Side-chain swaps in a nanobody against an AlpA family phage regulatory protein

The starting design was a 126-residue nanobody (VHH) that set all three of its binding loops against the target, a bacterial AlpA family phage regulatory protein. None of these binders was made or assayed; all structures and binding effects are predictions.

Target sequence: MNETLVTNQLSGFLRLEQVLQLIPVSKATWWNGCRSGQFPKPYKLAPRVTAWKANDIRQWIERFDSTYPATEI

Starting design: QVQLVESGGALVQPGGSLRLSCAASGFISNIVLIRWYRQAPGKEREWVAAILTKIDETTYEDSVKGRFTISRDDARNTVYLQMNSLKPEDTAVYYCAAIAFTYDPRRGRFRASNHWGQGTQVTVSS

Predicted starting complex, target first:
């Protein structure tokens, strides 16, 4: 129970590897977009531990919903 | 092209349970997000639950937390919504929706497409 809740969400954060499993881009492309503000910002949870909030990723994906049925950004 | 088909909607008594299915077909490899929505008569469509596919990260609207559970079966390309402790207020047409992403490296941007199923009726009444 406790481990399932914590491990499954990991406090609702995703590491780079998980993000790239979901979002089909290269590592370099993802980082460039984060740096430019095009993609959700990362958080440093500890030295050498960078992650993204799962809710930020979901909300970012959802911004494509209301504007265009098939969209290039 | 992505196609979504909902099923499992029915008439149930308050306190009952239903499991809805959202079966995806077509070019499904690029689906990044699947969401369940519902629309009651005379009301705006409202979000219910979501799953970031491939990584199974889920989230729920507050009024359904602890009662509804979203899950995924990769082998069948199907997302489920398990609905427990149903209330008359849950009566609605339930829709699944998918967002698919394709990155275009030539333009440096995503192509995104939004897909909706036809809906399935859930009625909670004594």
């Amino acid at each position: 129970m406790n481990e399932t809740l914590v491990t499954n969400q990991l406090s609702g954060f995703l590491r780079l590897e998980q993000v790239l499993q979901l979002i089909p881009v290269s590592k370099a492309t993802w980082w460039n977009g984060c740096r430019s503000g095009q993609f959700p910002k990362p958080y440093k949870l500890a030295p050498r531990v960078t992650a993204w909030k799962a809710n930020d990723i979901r909300q970012w994906i959802e911004r494509f919903d209301s504007t265009y049925p098939a969209t290039e950004i | 092209q992505v196609q979504l088909v909902e099923s499992g909607g029915a008439l149930v008594q308050p306190g009952g349970s239903l499991r809805l299915s959202c079966a995806a077909s077509g070019f499904i490899s690029n689906i990044v997000l699947i969401r369940w929505y519902r629309q009651a008569p005379g009301k705006e469509r409202e979000w219910v639950a979501a799953i970031l596919t491939k990584i199974d990260e889920t989230t729920y609207e507050d009024s359904v937390k602890g009662r509804f559970t979203i899950s995924r079966d990769d082998a069948r390309n199907t997302v489920y919504l398990q609905m427990n402790s149903l209330k008359p207020e849950d009566t609605a047409v339930y829709y699944c929706a998918a967002i698919a992403f394709t990155y275009d490296p030539r333009r440096g941007r995503f192509r995104a497409s939004n897909h909706w199923g036809q809906g399935t009726q859930v009625t909670v009444s004594s």

Numbering runs sequentially along each chain and follows no antibody scheme. In the binder's CDR1, Val32 and Leu33 lay against a helical surface formed by target Leu22, Arg58, Ile61 and Glu62, while binder Arg35 made salt bridges to target Glu62 and Asp65. In CDR2, Leu52 and Ile55 flanked target Leu22. CDR3 placed Phe101 and Phe110 on a hydrophobic patch around target Ile23 and Trp60, and its backbone hydrogen-bonded to that of target Thr71 and Ile73.

The first candidate, F101L, was predicted to bind far more tightly than the starting design. Binder Phe101 had touched target Ile23, Trp60, Ile61 and Phe64. The leucine kept only Trp60 and Phe64, but binder Phe110 now reached target Phe64 too. A smaller hydrophobic side chain may have let CDR3 settle better on the patch. This candidate became the parent sequence, the best so far and the base for further swaps.

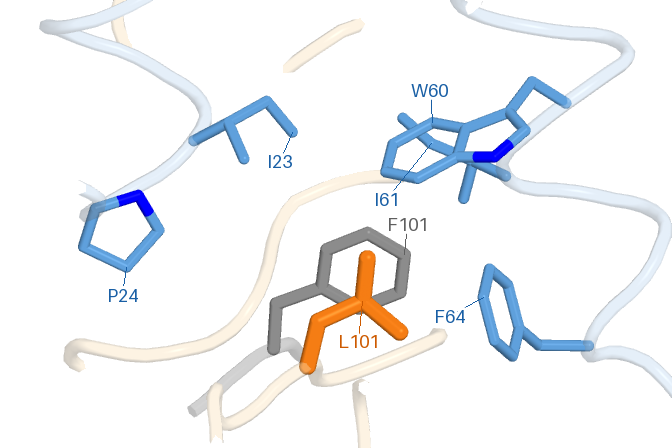
F101L beside target Ile23, Trp60, Ile61 and Phe64, with the old side chain gray, the new one orange and target residues blue. These views use one predicted model apiece and draw its polar contacts as dashes; the text counts only contacts that most of the models share.

The sequence containing I28T bound about as tightly as the parent sequence in the predictions. Neither side chain at this CDR1 position made lasting contact with the target, which probably explains why added polarity mattered so little. The swap was not kept.

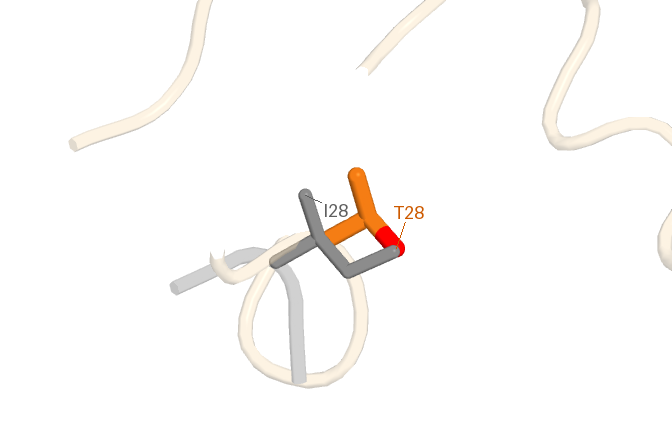
I28T, with no target residue near enough to draw.

With E57D, in CDR2, predicted affinity stayed about where it was. Binder Glu57 and its shorter replacement both rested on target Ala54 and carried the same charge. The parent sequence was unchanged.

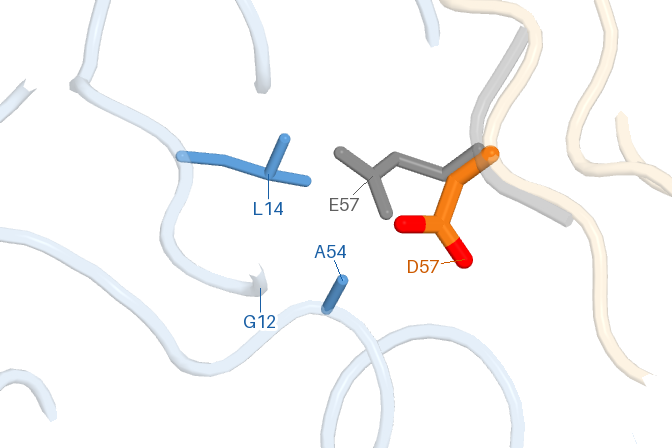
E57D near target Gly12, Leu14 and Ala54.

For this binder, R35F+L52H+Y103P was predicted to hinder binding severely. In the parent sequence, Arg35 paired with target Glu62 and Asp65, Leu52 lay on target Leu22 and Arg58, and Tyr103 met target Val25 and Thr29. The candidate could not be placed reliably, so its contacts are unknown. Lost charge pairing, a polar ring on a hydrophobic surface and a proline constraining CDR3 were all plausible causes. The set was dropped.

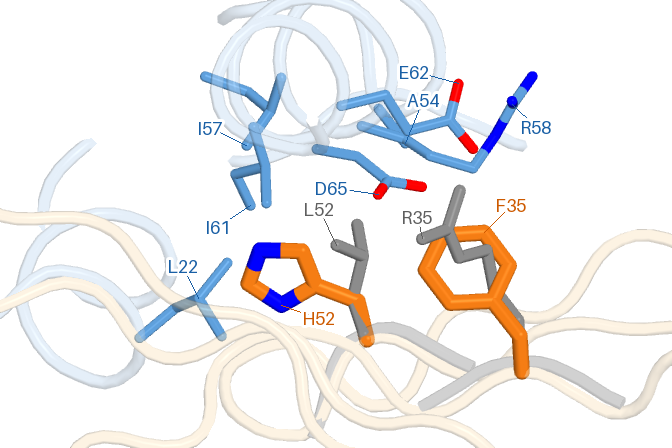
L52H and R35F laid onto the parent sequence's pose, near target Leu22, Arg58, Glu62 and Asp65.

I99R left the binder's modelled hold on the target far looser. Ile99, in CDR3, had rested against target Ile61 and Asp65. Arginine kept those contacts, reached target Phe64, and added a salt bridge to Asp65 and a hydrogen bond to the Ile61 backbone. These gains do not explain the result, though burying a charge beside hydrophobic residues may have cost more than the new bonds repaid. Ile99 stayed.

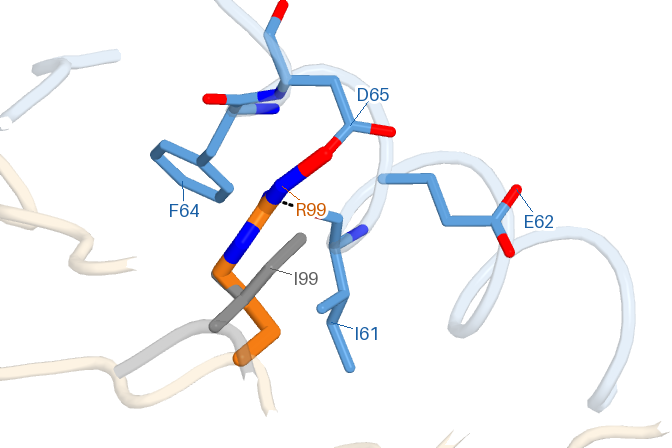
I99R among target Ile61, Glu62, Phe64 and Asp65.

T59E+F110I+N114W was expected to be a much looser binder than the parent sequence. Glu59, in CDR2, still lay on target Arg58, without forming a salt bridge. In CDR3, Ile110 lost target Ile23, while Trp114 kept a hydrogen bond to the target Phe64 backbone and leaned on target Asp65, which binder Ile99 no longer touched. The binder's CDR2 also lost contacts with target Gln21. No single swap could be blamed, and none was kept.

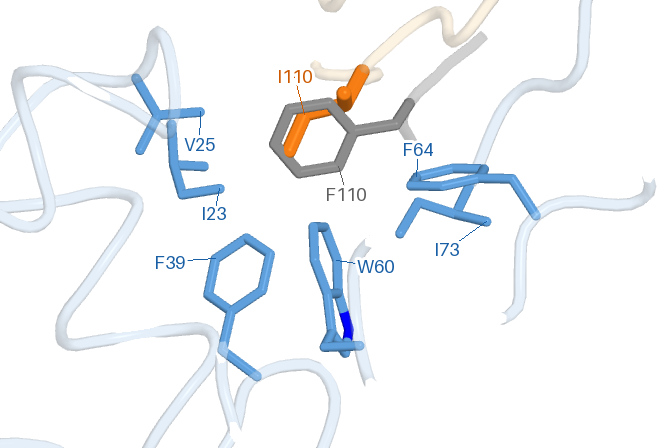
F110I against target Ile23, Val25, Phe39, Trp60 and Phe64.

The sequence containing F110V alone was computed to bind far more loosely. The binder's phenylalanine had spanned target Ile23, Val25, Phe39, Trp60 and Phe64, whereas valine reached only Pro24 and Trp60. Binder Leu101 and Tyr103 gained contact with target Pro24, apparently too little to replace the ring in this loop. The parent sequence kept Phe110.

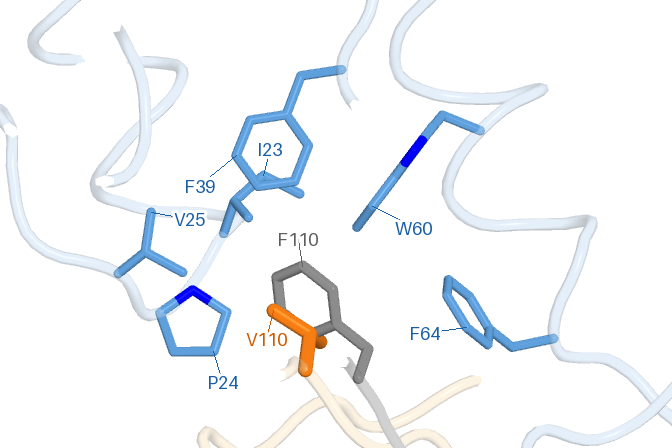
F110V with target Ile23, Pro24, Val25, Phe39, Trp60 and Phe64.

With N114S, computed affinity was essentially unchanged. Binder Asn114 had hydrogen-bonded to the backbone of target Phe64, and serine bonded to target Asp65 instead. This looked like an even trade between small polar residues, and it was not carried forward.

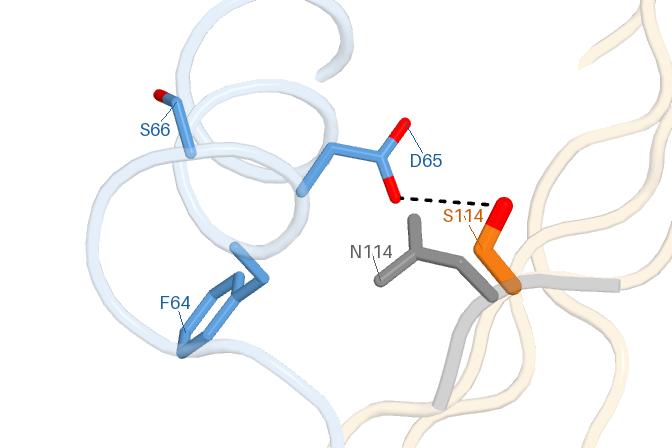
N114S beside target Phe64, Asp65 and Ser66.

I55V, in CDR2, was predicted to help binding. Valine kept the isoleucine's contacts with target Leu14, Gln18 and Leu22 and gave up Gln21. Binder Leu52 gained target Ala54, while binder Gly108 lost a backbone hydrogen bond to target Gln38. Trimming the side chain while keeping it hydrophobic may have seated CDR2 more comfortably. The parent sequence now carried F101L+I55V.

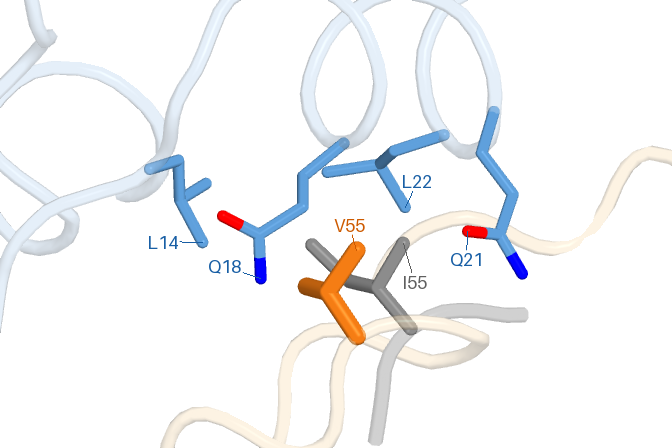
I55V among target Leu14, Gln18, Gln21 and Leu22.

F110V, repeated on this new parent sequence, left the predicted hold looser. Valine touched only target Pro24 and Phe64, and binder Ile99 lost contact with target Asp65. Poorer coverage of the hydrophobic patch was again a likely cost, and the candidate was set aside.

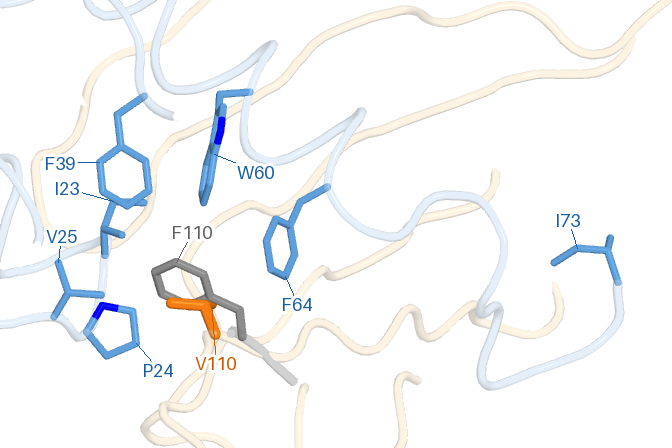
F110V near target Pro24, Val25, Phe39, Trp60 and Phe64.

E57Q+Y103F+N114R was modelled as a looser binder than the parent sequence. Binder Glu57 had by now formed a hydrogen bond to the backbone of target Gly12, which glutamine lost. Binder Phe103 kept the tyrosine's contacts with target Val25 and Thr29, and binder Arg114 bonded to the target Phe64 backbone and lay on Asp65. These mixed changes singled out no cause, and the set was discarded.

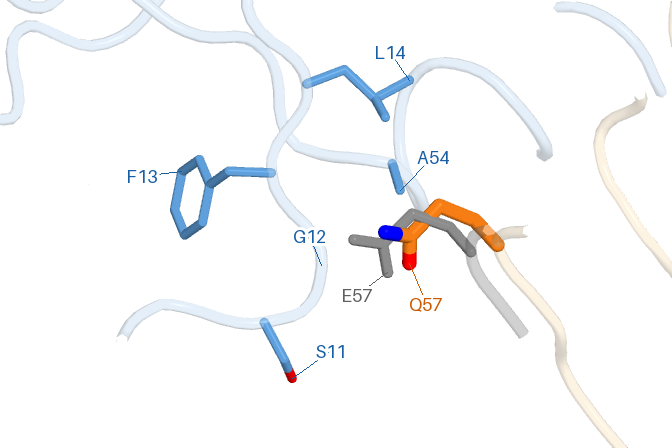
E57Q beside target Gly12, Leu14 and Ala54.

The sequence containing E57D+R109I+F110V was predicted to bind more loosely. Binder Asp57 retained only target Ala54. In CDR3, Ile109 still touched target Glu72 but could not make the arginine's salt bridge, and Val110 merely grazed the target. Losing both charge pairing and hydrophobic contact may have unsettled the loop. The parent sequence stood.

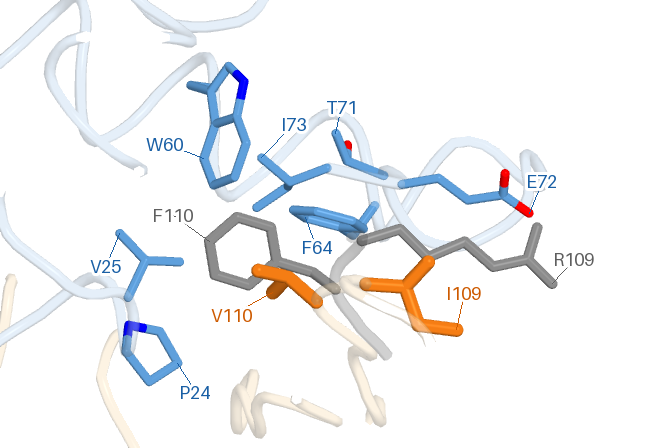
F110V and R109I near target Val25, Phe64, Glu72 and Ile73.

With T53V+A112S+N114M, predicted affinity fell. Position 53, in CDR2, only brushed target Leu22 before and after. In CDR3, Ser112 added a hydrogen bond to the target Phe64 backbone and Met114 lay on target Asp65, but Leu101 lost target Trp60. That loss may have outweighed the additions, though the swaps could not be judged separately. None was retained.

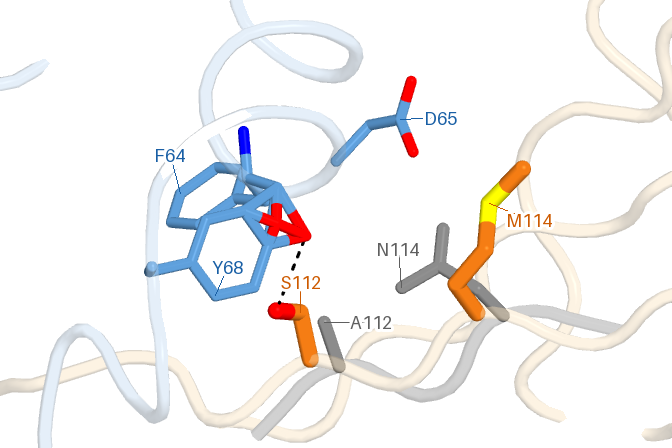
N114M and A112S beside target Phe64, Asp65 and Tyr68.

For the current binder, E57D alone was again neutral for predicted binding. Aspartate lost target Leu14 and the hydrogen bond to target Gly12, and the backbone of binder Lys54 lost its bond to target Gln21. Neither bond therefore seemed essential. The parent sequence remained as it was.

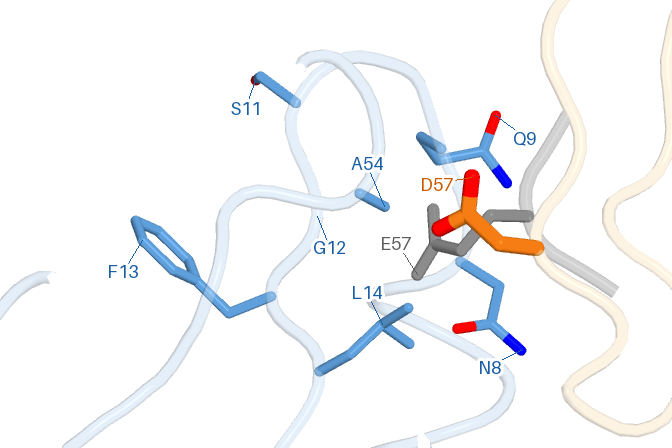
E57D with target Ser11, Gly12, Leu14 and Ala54.

F110L loosened the binder's computed hold. Leucine kept target Val25, Phe39 and Trp60 and engaged Pro24 and Ile73, but lost Ile23 and Phe64. Binder Leu101 also came off target Trp60. Even a sizeable aliphatic residue apparently fitted this version of the loop less well than the flat ring, and it was not adopted.

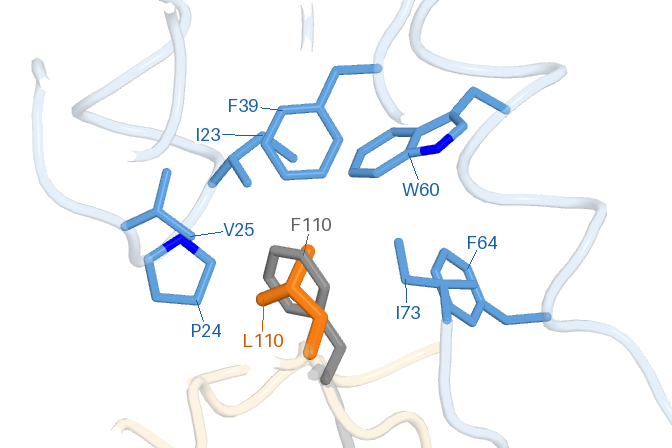
F110L among target Ile23, Val25, Phe39, Trp60 and Phe64.

K54E, in CDR2, was expected to bind far more loosely than the parent sequence. Binder Lys54 had lain against target Gln21 and hydrogen-bonded to it through its own backbone. With glutamate, no dependable arrangement of the complex emerged. The charge reversal may have been responsible, but the lysine had no salt bridge to lose, so its contacts do not account for so large an effect. Lys54 stayed.

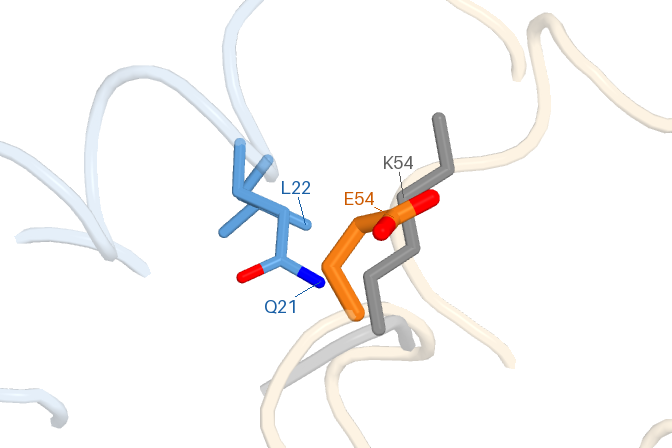
K54E laid onto the parent sequence's pose, beside target Gln21 and Leu22.

The sequence containing L52Q+T53A+T59E, all in CDR2, bound much more loosely in the predictions. Binder Gln52 kept target Leu22 and hydrogen-bonded to the target Ala54 backbone, but lost Arg58. Binder Ala53 and Glu59 made much the same contacts as the threonines they replaced. A polar amide may have suited the leucine's site poorly, although it was not tried alone. The set was rejected.

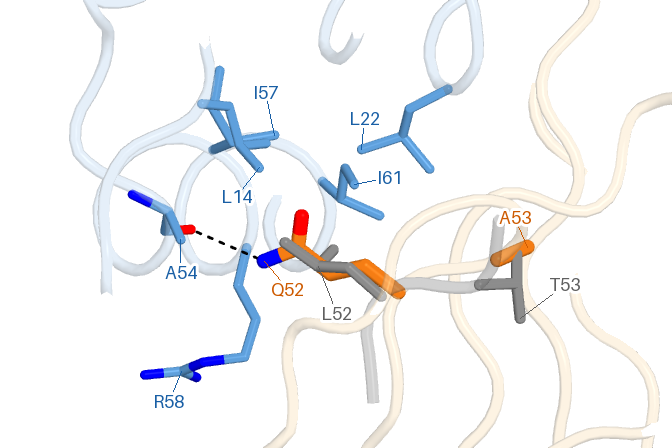
L52Q and T53A near target Leu22, Ala54 and Arg58.

With L52A, modelled affinity fell steeply. Binder Leu52 had bridged target Leu22, Ala54 and Arg58, while alanine reached only Leu22. This isolated swap suggested that the site needed hydrophobic bulk to fill the space between those helical residues. Leu52 was retained.

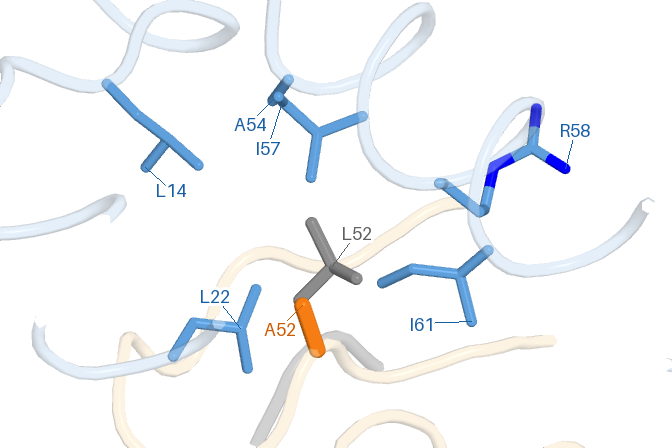
L52A among target Leu22, Ala54, Ile57 and Arg58.

For this binder, E57D+F110V+A112G was predicted to help binding. Binder Asp57 again kept only target Ala54. Binder Val110 lay on target Pro24, Trp60 and Phe64 and made a backbone hydrogen bond with target Ile73. Binder Gly112 gave up the alanine's contact with target Phe64 and paired with the backbone of target Thr71, and binder Asn114 gained a hydrogen bond to target Asp65. Alone, E57D had been neutral and F110V unfavorable, so glycine may have given the loop the room or flexibility to seat valine. A112G was never tried by itself, however, and the credit belongs to the combination. All three swaps were kept.

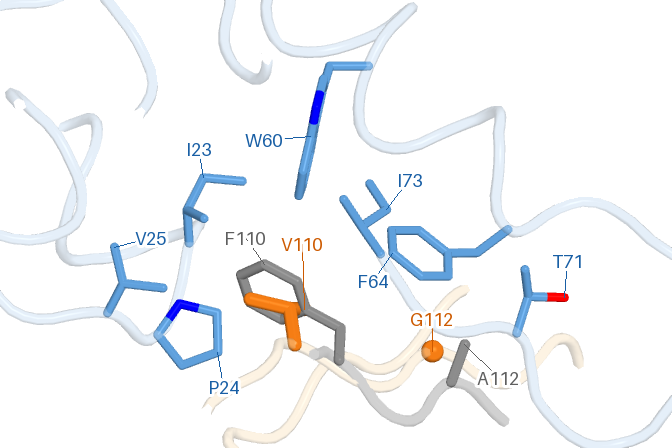
F110V and A112G with target Pro24, Trp60, Phe64, Thr71 and Ile73.

The best design overall carried I55V+E57D+F101L+F110V+A112G. It was predicted to bind far more tightly than the starting design, with a confidently modelled interface.

Final design: QVQLVESGGALVQPGGSLRLSCAASGFISNIVLIRWYRQAPGKEREWVAAILTKVDDTTYEDSVKGRFTISRDDARNTVYLQMNSLKPEDTAVYYCAAIALTYDPRRGRVRGSNHWGQGTQVTVSS

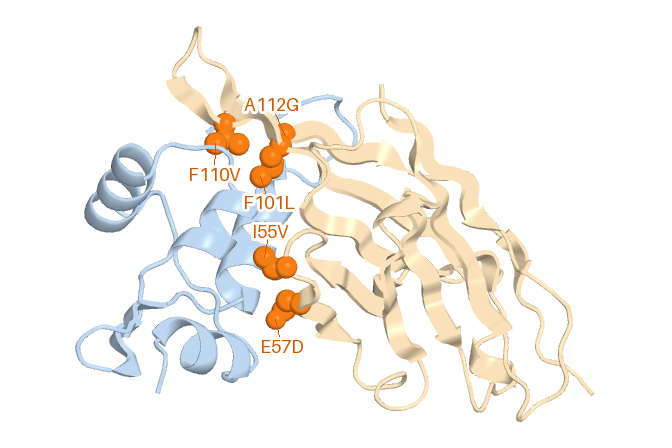
The whole final complex, with the target pale blue, the binder pale orange and side chains that differ from the start as orange spheres.

The predictions favored a binder that covered the target's hydrophobic surfaces with nonpolar side chains of well-matched size. Around target Leu14, Leu22, Arg58 and Ile61, that meant leucine at binder position 52, valine at 55 and isoleucine at 99, alongside Val32 and Leu33, which were never varied. Around target Trp60 and Phe64, leucine was much preferred to phenylalanine at binder position 101. Position 110 depended on its context: phenylalanine did best while Ala112 was present, and valine came out ahead only together with Asp57 and Gly112, with the CDR3 backbone paired to target Thr71 and Ile73.

The favored design also met the target's acidic residues with positive charge, setting binder Arg35 against target Asp65 and binder Arg107 and Arg109 against target Glu72, though no single swap tested those pairs. The binder tolerated threonine at 28, either acid at 57, and asparagine or serine at 114. The predictions argued against arginine at 99, glutamate at 54, alanine at 52 and shrinking 110 on its own. Added hydrogen bonds and salt bridges were no guarantee of tighter predicted binding, and neighboring CDR3 positions were best judged together.